# Substitutions in an antibody against a helix-turn-helix domain

The binder covers a patch of helix and loop on a helix-turn-helix domain protein. This surface is rich in arginine and lysine, with a histidine, a proline and a few aliphatic side chains among them. The binder is an antibody Fv. All structures and binding outcomes described here come from computation, not experiment.

Target: MKGEDKLSFPENLARLQTERGETNYRLAKEIDVSQTSIKNWKESVCRPHPRQVKKLAKHYGVTVDVLLKSSDGQ

Starting design: VH: QVQLQQWGAGLLKPSETLSLTCGVYGEFSSYYLWSWVRQPPGKRLEWIGEITNDGRTYYHPSLKSRVTISLDMSKNQFSLNLTSVTAADTAVYFCAREDLEEDPRLDPWGQGTLVTVSS VL: DIQMTQSPSFVSASVGDRVTITCRASQGIDDDLAWYQQKPGKAPKLVIYAADKLQSGVPSRFSGSGSGTEFTLTISSLQPEDFATYYCQHSKDSVSFGQGTKLEIK

Predicted starting complex, target first:
């Protein structure tokens, strides 16, 4: 499992969600997925489809790169 | 500007493996999605599947057991293999690109390859 | 998967006519809809994306509208080069095309 992609995306999603004060229920409804999907994405159980990453990026007003790339040192 | 050109054998016998390659000319971005679409004669466009630059594949459920899409980053090429072909696989096959940082659309497309499966 | 249904299947029209083609999605897809033009023996060509955005190089007589589940492509004054088959398309986990609308000379 590639550690940087795995660590970066789940952490970025959780951070953006926290910044909005957004529940899994609300996010799931906004991007038309199950709450379980969001839980699994944040726990690295599975990865979203590339088009779902795009929907998340649109929802948060960020680029796909912001979601997928590490924010720690870059 | 990106251009797609495709090649591969166009005449197959039943049970053979269809093999097509799409060459990418121009920019080869890490956030593209590379797709194969086919069109049986006189019929609608049918999506086959796609591959990301990091090698993750997604296939139409009806074809999943027979299809493999591969990406060769060193040659800027991606390919389609469809095993155990029958006459139902006769179609024009297109490659296409989606930019994951833009509004959803397939652009550009390859020129198309007619694949005929004879008896 | 989301099913895309086009109507009508055929349009018979004359040069200069206004033509409207409809696409319906089996569930809501916001504005994530593209329209393609295809001539015999050629690859599809993108005309409209995001329901109403005109692709670069496409004549302004083409326009798109709609959101949610119902979408239209309109050609305001039909030209000889517009006779082709038109497809709507949406993508989610997979890519879905409408069955096509063939636009013919009356």
């Amino acid at each position: 499992m590639k550690g940087e992609d795995k660590l970066s995306f789940p952490e970025n999603l959780a951070r953006l969600q926290t910044e909005r004060g957004e529940t899994n229920y609300r996010l799931a409804k906004e991007i038309d997925v199950s709450q379980t999907s969001i839980k699994n994405w944040k726990e690295s159980v599975c990865r979203p489809h590339p088009r779902q990453v795009k929907k998340l990026a649109k929802h948060y007003g960020v680029t796909v790169d912001v979601l997928l790339k590490s924010s720690d040192g870059q | 500007q990106v251009q797609l050109q495709q090649w591969g054998a166009g005449l197959l016998k039943p049970s053979e493996t269809l093999s097509l390659t799409c060459g990418v000319y121009g920019e080869f971005s890490s956030y593209y999605l590379w797709s194969w679409v086919r069109q049986p004669p006189g019929k609608r466009l049918e999506w086959i599947g796609e591959i990301t630059n990091d090698g993750r594949t997604y296939y139409h459920p009806s074809l999943k057991s027979r299809v493999t899409i591969s990406l060769d980053m060193s040659k800027n090429q991606f390919s389609l293999n469809l095993t155990s072909v029958t006459a139902a696989d006769t179609a024009v096959y297109f490659c296409a690109r989606e930019d994951l940082e833009e509004d959803p659309r397939l652009d550009p497309w390859g020129q198309g390859t007619l694949v005929t499966v004879s008896s | 998967d989301i099913q895309m249904t086009q109507s009508p299947s055929f349009v018979s029209a004359s040069v200069g006519d206004r033509v409207t083609i409809t696409c319906r999605a089996s569930q809501g897809i916001d504005d994530d809809l593209a329209w393609y033009q295809q001539k015999p023996g050629k690859a599809p060509k993108l005309v409209i994306y995001a329901a109403d955005k005109l692709q670069s190089g496409v004549p302004s007589r083409f326009s798109g509208s709609g959101s949610g589940t119902e979408f239209t492509l309109t050609i305001s004054s039909l030209q000889p080069e517009d006779f082709a088959t038109y497809y709507c398309q949406h993508s989610k986990d997979s890519v879905s095309f409408g069955q096509g609308t063939k636009l013919e000379i009356k």

H: and L: mark the binder's heavy and light chains, each numbered sequentially, and residues without a prefix belong to the target. Each mutant is compared with the parent, the best design so far, and replaces it only by coming out ahead.

## H:L33V and H:E50M

H:L33 in CDR-H1 packs on P50, while H:E50 in CDR-H2 hydrogen-bonds to H49 and forms a salt bridge with R51. What happens when they become valine and methionine?

The pair is predicted to be deleterious, and the mutant has no reliable docked position. Methionine cannot form the salt bridge and valine has less reach, so either could be responsible.

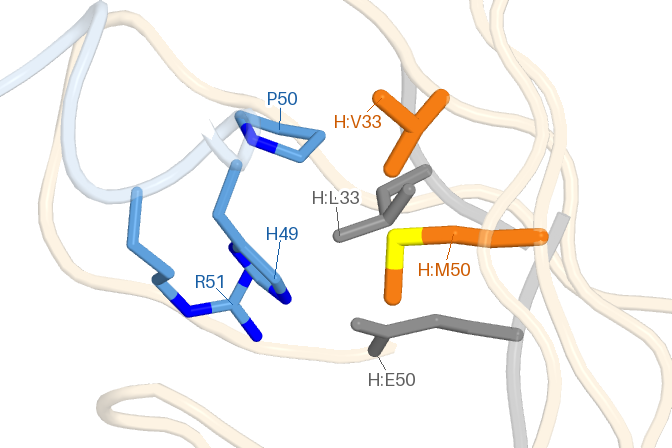
H:L33V and H:E50M beside H49, P50 and R51, with old side chains in gray, new ones in orange and target residues in blue. These views use one predicted model apiece and draw its polar contacts as dashes; the text goes by what most predictions agree on, which may be fewer bonds.

## H:Y31K

In CDR-H1, H:Y31 lies against V64 and D65 and hydrogen-bonds to D65. How does lysine fare in its place?

It comes out behind in the prediction, with the binding mode uncertain. Although lysine could pair with D65, it probably cannot replace the ring's broad packing surface.

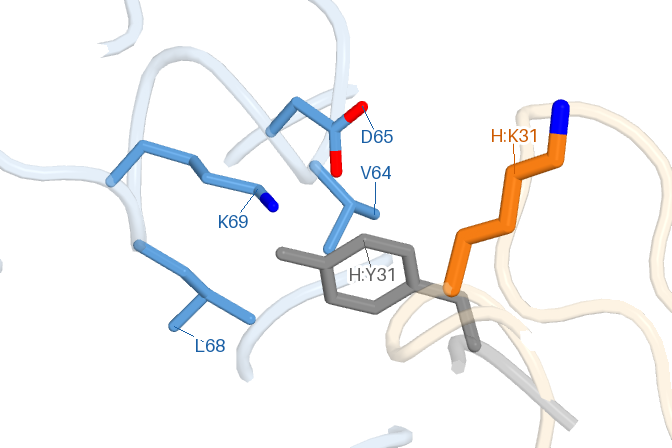
H:Y31K with V64, D65, L68 and K69.

## L:S91D

L:S91 in CDR-L3 packs on R51 and hydrogen-bonds to it. What does aspartate do here?

The substitution is predicted to be deleterious and yields no dependable pose. R51 already pairs with H:E50 and H:E98, so a third carboxylate may crowd like charges together.

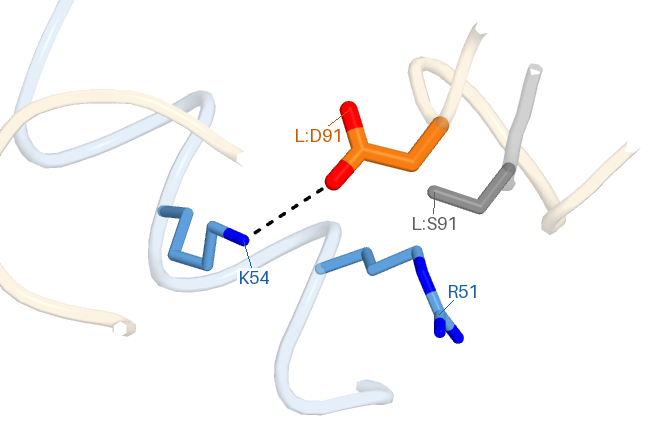
L:S91D with R51 and K54.

## H:R56Y

H:R56 in CDR-H2 packs on R47, despite their like charges, and hydrogen-bonds to the backbone of P48. Is tyrosine a better or worse neighbor?

Tyrosine falls behind in the prediction, and the complex cannot be placed with confidence. Arginine's flexible reach and hydrogen bonding may outweigh the repulsion.

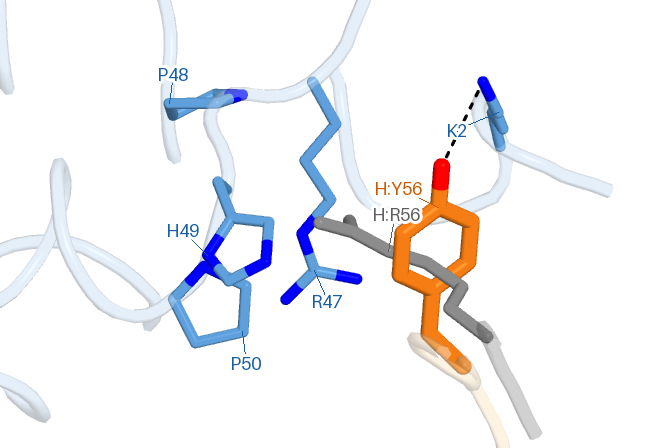
H:R56Y with K2, R47, P48, H49 and P50.

## H:E98I

H:E98 in CDR-H3 makes a salt bridge with R51. What follows from switching to isoleucine?

The predicted effect is deleterious, with no convincing pose. Isoleucine offers no countercharge, which likely leaves R51 less well compensated.

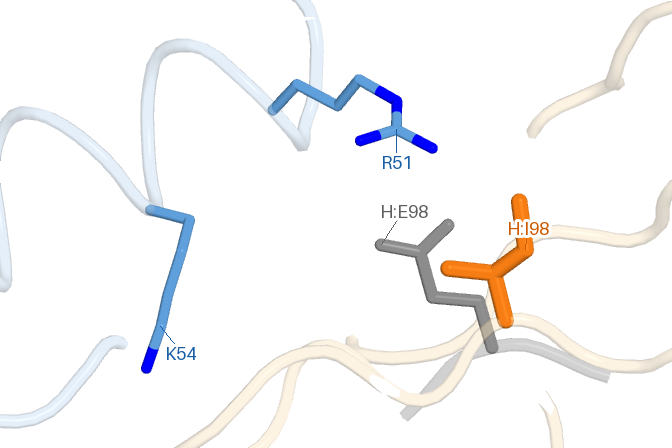
H:E98I with R51 and K54.

## H:P104Q

H:P104 in CDR-H3 only grazes K54. How does glutamine compare?

This mutant comes out behind in the prediction, its placement unresolved. So faint a contact explains little, though a polar amide may suit this spot poorly.

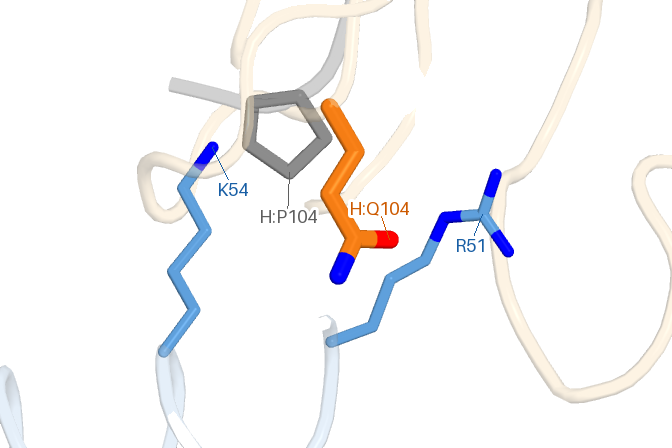
H:P104Q, overlaid on the parent's pose, with R51 and K54.

## H:D54Q

H:D54 in CDR-H2 forms a salt bridge with R47 but also sits near the like-charged D5. Which way does glutamine tip the balance?

The change is predicted to be deleterious, and no trustworthy pose emerges. Losing the attraction to R47 plausibly costs more than relief from D5 returns.

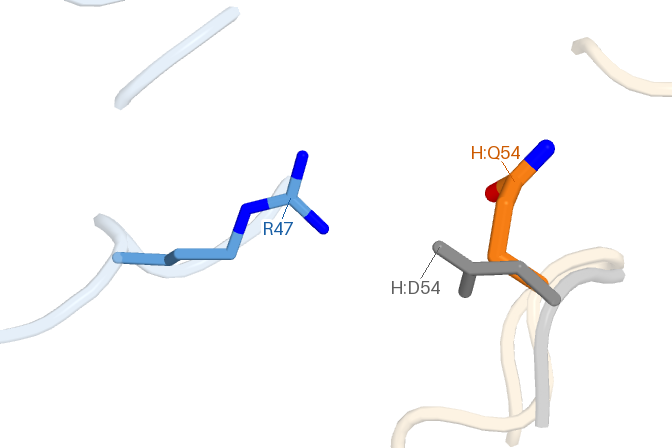
H:D54Q, overlaid on the parent's pose, with R47.

## H:D99E and H:E102Q

Both H:D99 and H:E102 in CDR-H3 hydrogen-bond to K54 through their backbones. What if the first is lengthened and the second neutralized?

Together they come out behind in the prediction, without a settled binding mode. Backbone bonds could in principle survive, so altered loop shape or lost negative charge may be the cause. Neither substitution can be singled out.

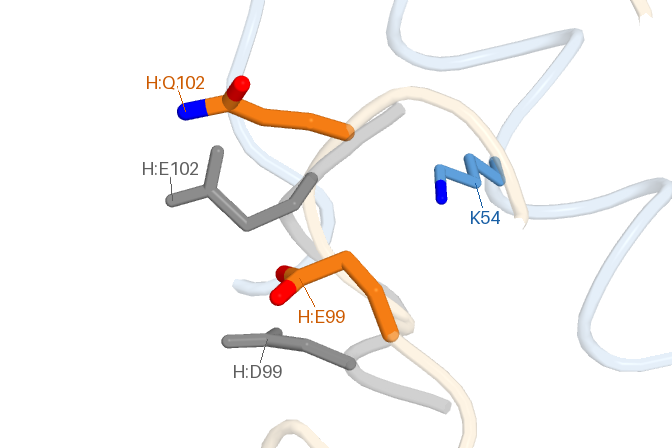
H:D99E and H:E102Q, overlaid on the parent's pose, with K54.

## L:D93N

The backbone of L:D93 in CDR-L3 hydrogen-bonds to H49. Does swapping the acid for its amide matter?

Asparagine is predicted to be deleterious, and the docking is uncertain. It has the same backbone groups, so the contacts do not explain the result.

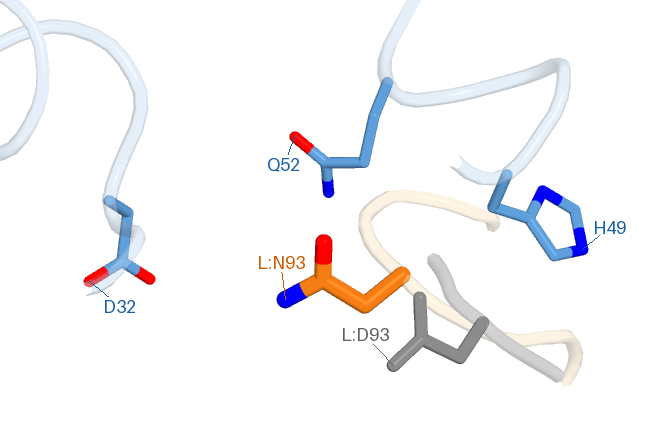
L:D93N, overlaid on the parent's pose, with D32, H49 and Q52.

## H:L33I and H:T52A

H:L33 packs on P50, which H:T52 in CDR-H2 just brushes. How do isoleucine and alanine perform?

The prediction puts them behind the parent, with no firm pose. Shifting the branch point at one position and trimming the other may loosen the fit around P50, but their effects are not separable.

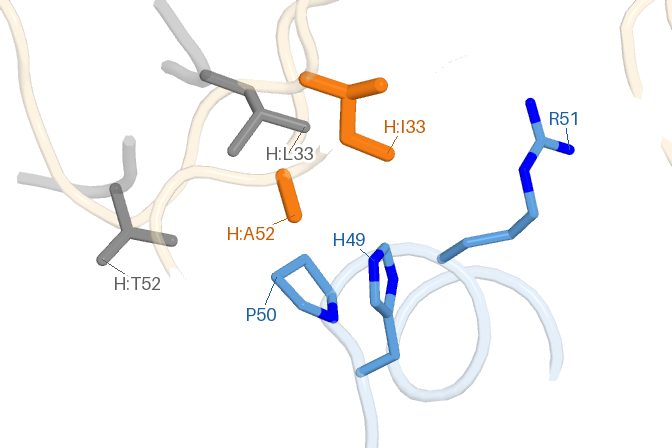
H:L33I and H:T52A with H49, P50 and R51.

## H:P104L

The parent still has H:P104, in marginal contact with K54. What does leucine bring?

Leucine is predicted to be beneficial, and this mutant becomes the parent. It too hardly touches K54, but H:E101 gains hydrogen bonds to the backbones of V64 and D65, and L:D32 gains a salt bridge with K58. L:S91 loses its hydrogen bond to R51. The benefit seems indirect, perhaps from CDR-H3 resettling. Since glutamine did not help, removing proline is apparently not enough, and hydrophobic character may matter.

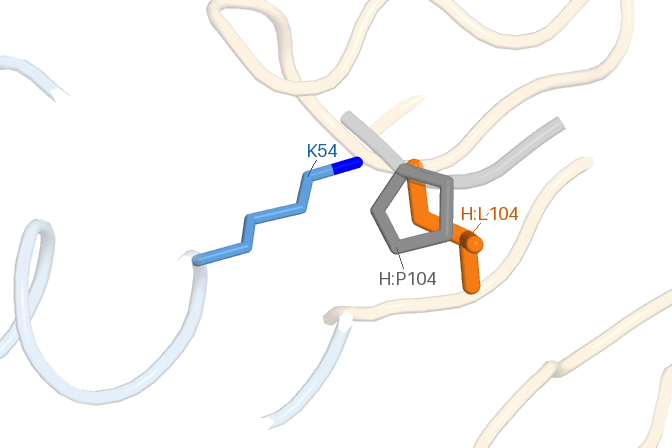
H:P104L with K54.

## L:D30S

L:D30 in CDR-L1 has no lasting contact with the target. What is the effect of serine?

The mutant comes out behind in the prediction. Serine makes no lasting contact either, but L:D31 and L:D32 both lose their salt bridges with K58. New bridges, from H:D103 to K58 and from L:D32 to K55, apparently do not compensate. L:D30 may help organize this acidic loop.

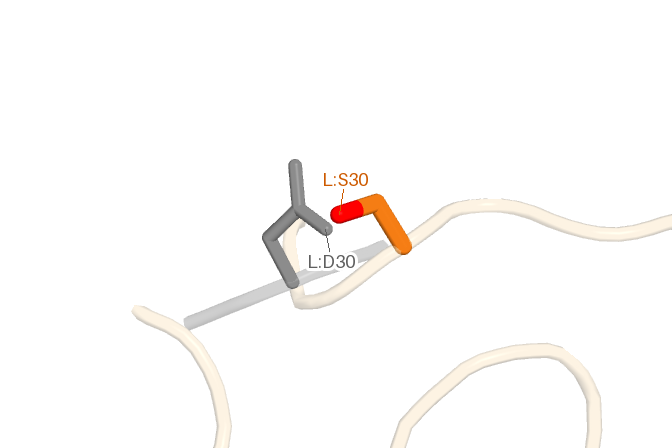
L:D30S, with no target residue near enough to show.

## H:D103F

H:D103 in CDR-H3 makes only glancing contact with K54. How does phenylalanine behave there?

It is predicted to be strongly deleterious, leaving no credible pose. The contact alone does not account for this, but a bulky ring replacing an acid near lysine could upset both loop shape and charge balance.

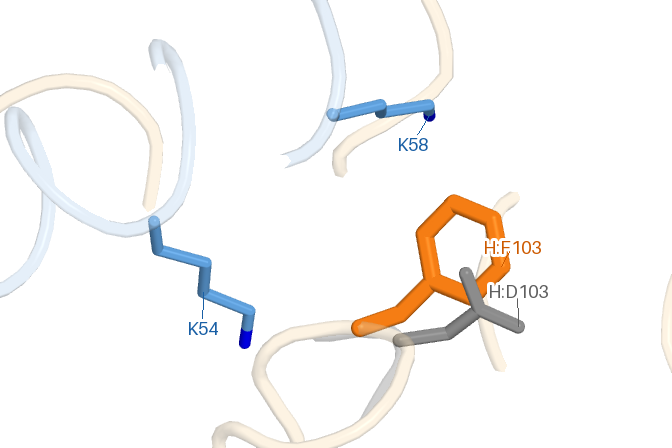
H:D103F, overlaid on the parent's pose, with K54 and K58.

## L:K92D and L:D93T

In CDR-L3, L:K92 forms a salt bridge with the target's D32 and a backbone hydrogen bond to R51, while the backbone of L:D93 bonds to H49. What comes of aspartate and threonine?

The pair comes out ahead in the prediction, and both are carried forward. The bridge to D32 disappears, both backbone bonds persist, and L:T93 adds packing on H49 and Q52. That packing may help, as may replacing a lysine near this basic surface, but neither substitution is tested alone.

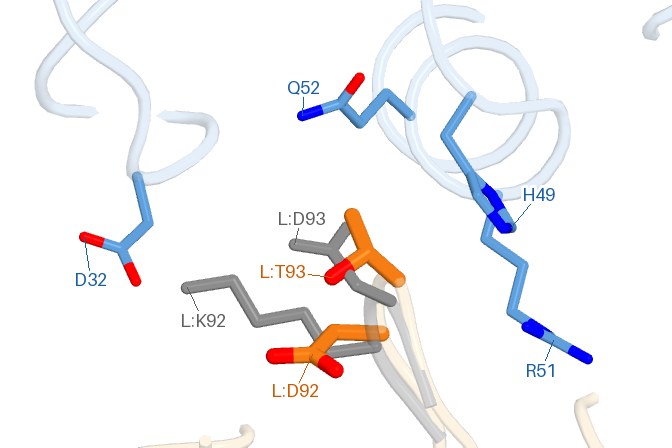
L:K92D and L:D93T with D32, H49, R51 and Q52.

## H:S30G

H:S30 in CDR-H1 makes no persistent target contact. Does removing its side chain change anything?

Glycine is predicted to be beneficial and joins the parent. It makes no persistent contact itself, yet H:L33 and H:L100 now pack on R51, and H:L100 gains a backbone hydrogen bond to K54. A salt bridge between H:E98 and K54 is lost. Extra backbone freedom may let the neighboring loops seat more closely.

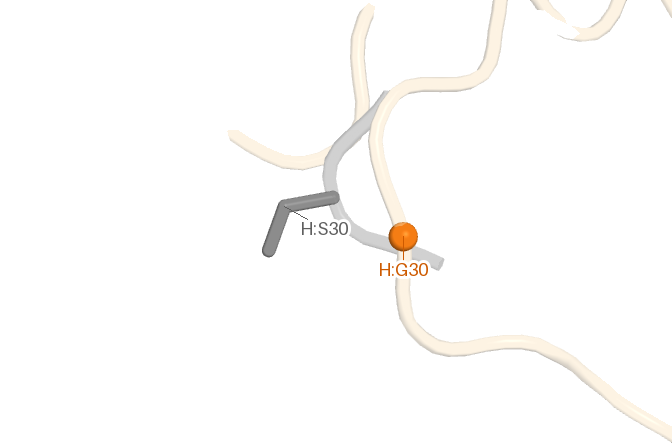
H:S30G, with no target residue near enough to show.

## H:Y31N

H:Y31 now packs on V64, D65 and L68 and still hydrogen-bonds to D65. How does asparagine do?

The predicted outcome is deleterious. Asparagine holds no stable target contact, and the packing of H:L100 on R51 and of H:E101 on T63 also disappears. As with lysine, the missing ring is the likely reason.

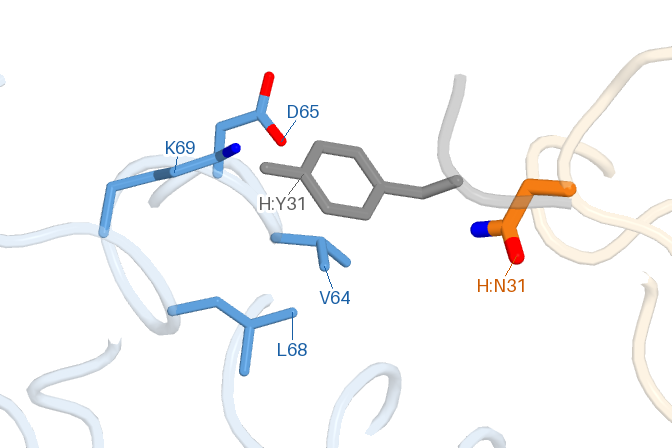
H:Y31N with V64, D65, L68 and K69.

## H:L33W

H:L33 now packs on both P50 and R51. What happens with tryptophan?

This mutant comes out far behind in the prediction, with no reliable placement. The indole is probably too large for a space that leucine fits. The valine and isoleucine mutants are consistent with a shape preference, although each carries a second substitution.

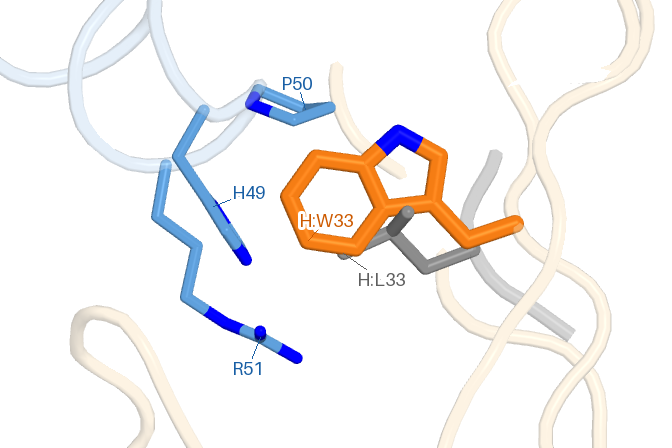
H:L33W with H49, P50 and R51.

## The best design

The best design combines H:S30G, H:P104L, L:K92D and L:D93T. It comes out far ahead of the starting design in the prediction, and its modelled interface is confident.

Final design: VH: QVQLQQWGAGLLKPSETLSLTCGVYGEFSGYYLWSWVRQPPGKRLEWIGEITNDGRTYYHPSLKSRVTISLDMSKNQFSLNLTSVTAADTAVYFCAREDLEEDLRLDPWGQGTLVTVSS VL: DIQMTQSPSFVSASVGDRVTITCRASQGIDDDLAWYQQKPGKAPKLVIYAADKLQSGVPSRFSGSGSGTEFTLTISSLQPEDFATYYCQHSDTSVSFGQGTKLEIK

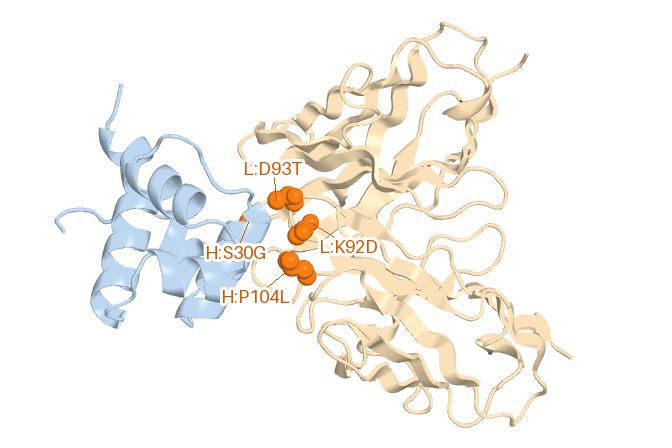
The final complex, with the target in pale blue, the binder in pale orange and side chains that differ from the start as orange spheres.

## What this target wants from a binder

The predictions favor surrounding R51 with both charge and packing. H:E50 and H:E98 supply the carboxylates, while H:L33, H:L100, H:L104 and the small L:S91 pack against it. Beside it, H:L33, H:L100 and H:Y58 cover P50, and H49 meets H:E50, H:Y58 and L:T93.

At the edges, the predictions favor tyrosine at H:31 against V64, D65 and L68, arginine at H:56 against R47, and acidic residues in CDR-L1 facing K58. CDR-H3 holds K54 through backbone hydrogen bonds, and H:E101 reaches the backbones of V64 and D65. Glycine at H:30, leucine at H:104 and the combination of L:D92 with L:T93 are also preferred.

The predictions disfavor large rings at H:33 and H:103, lysine or asparagine at H:31, glutamine at H:104, and an extra acid at L:91. They also generally discourage neutralizing existing acids, even those with little direct contact.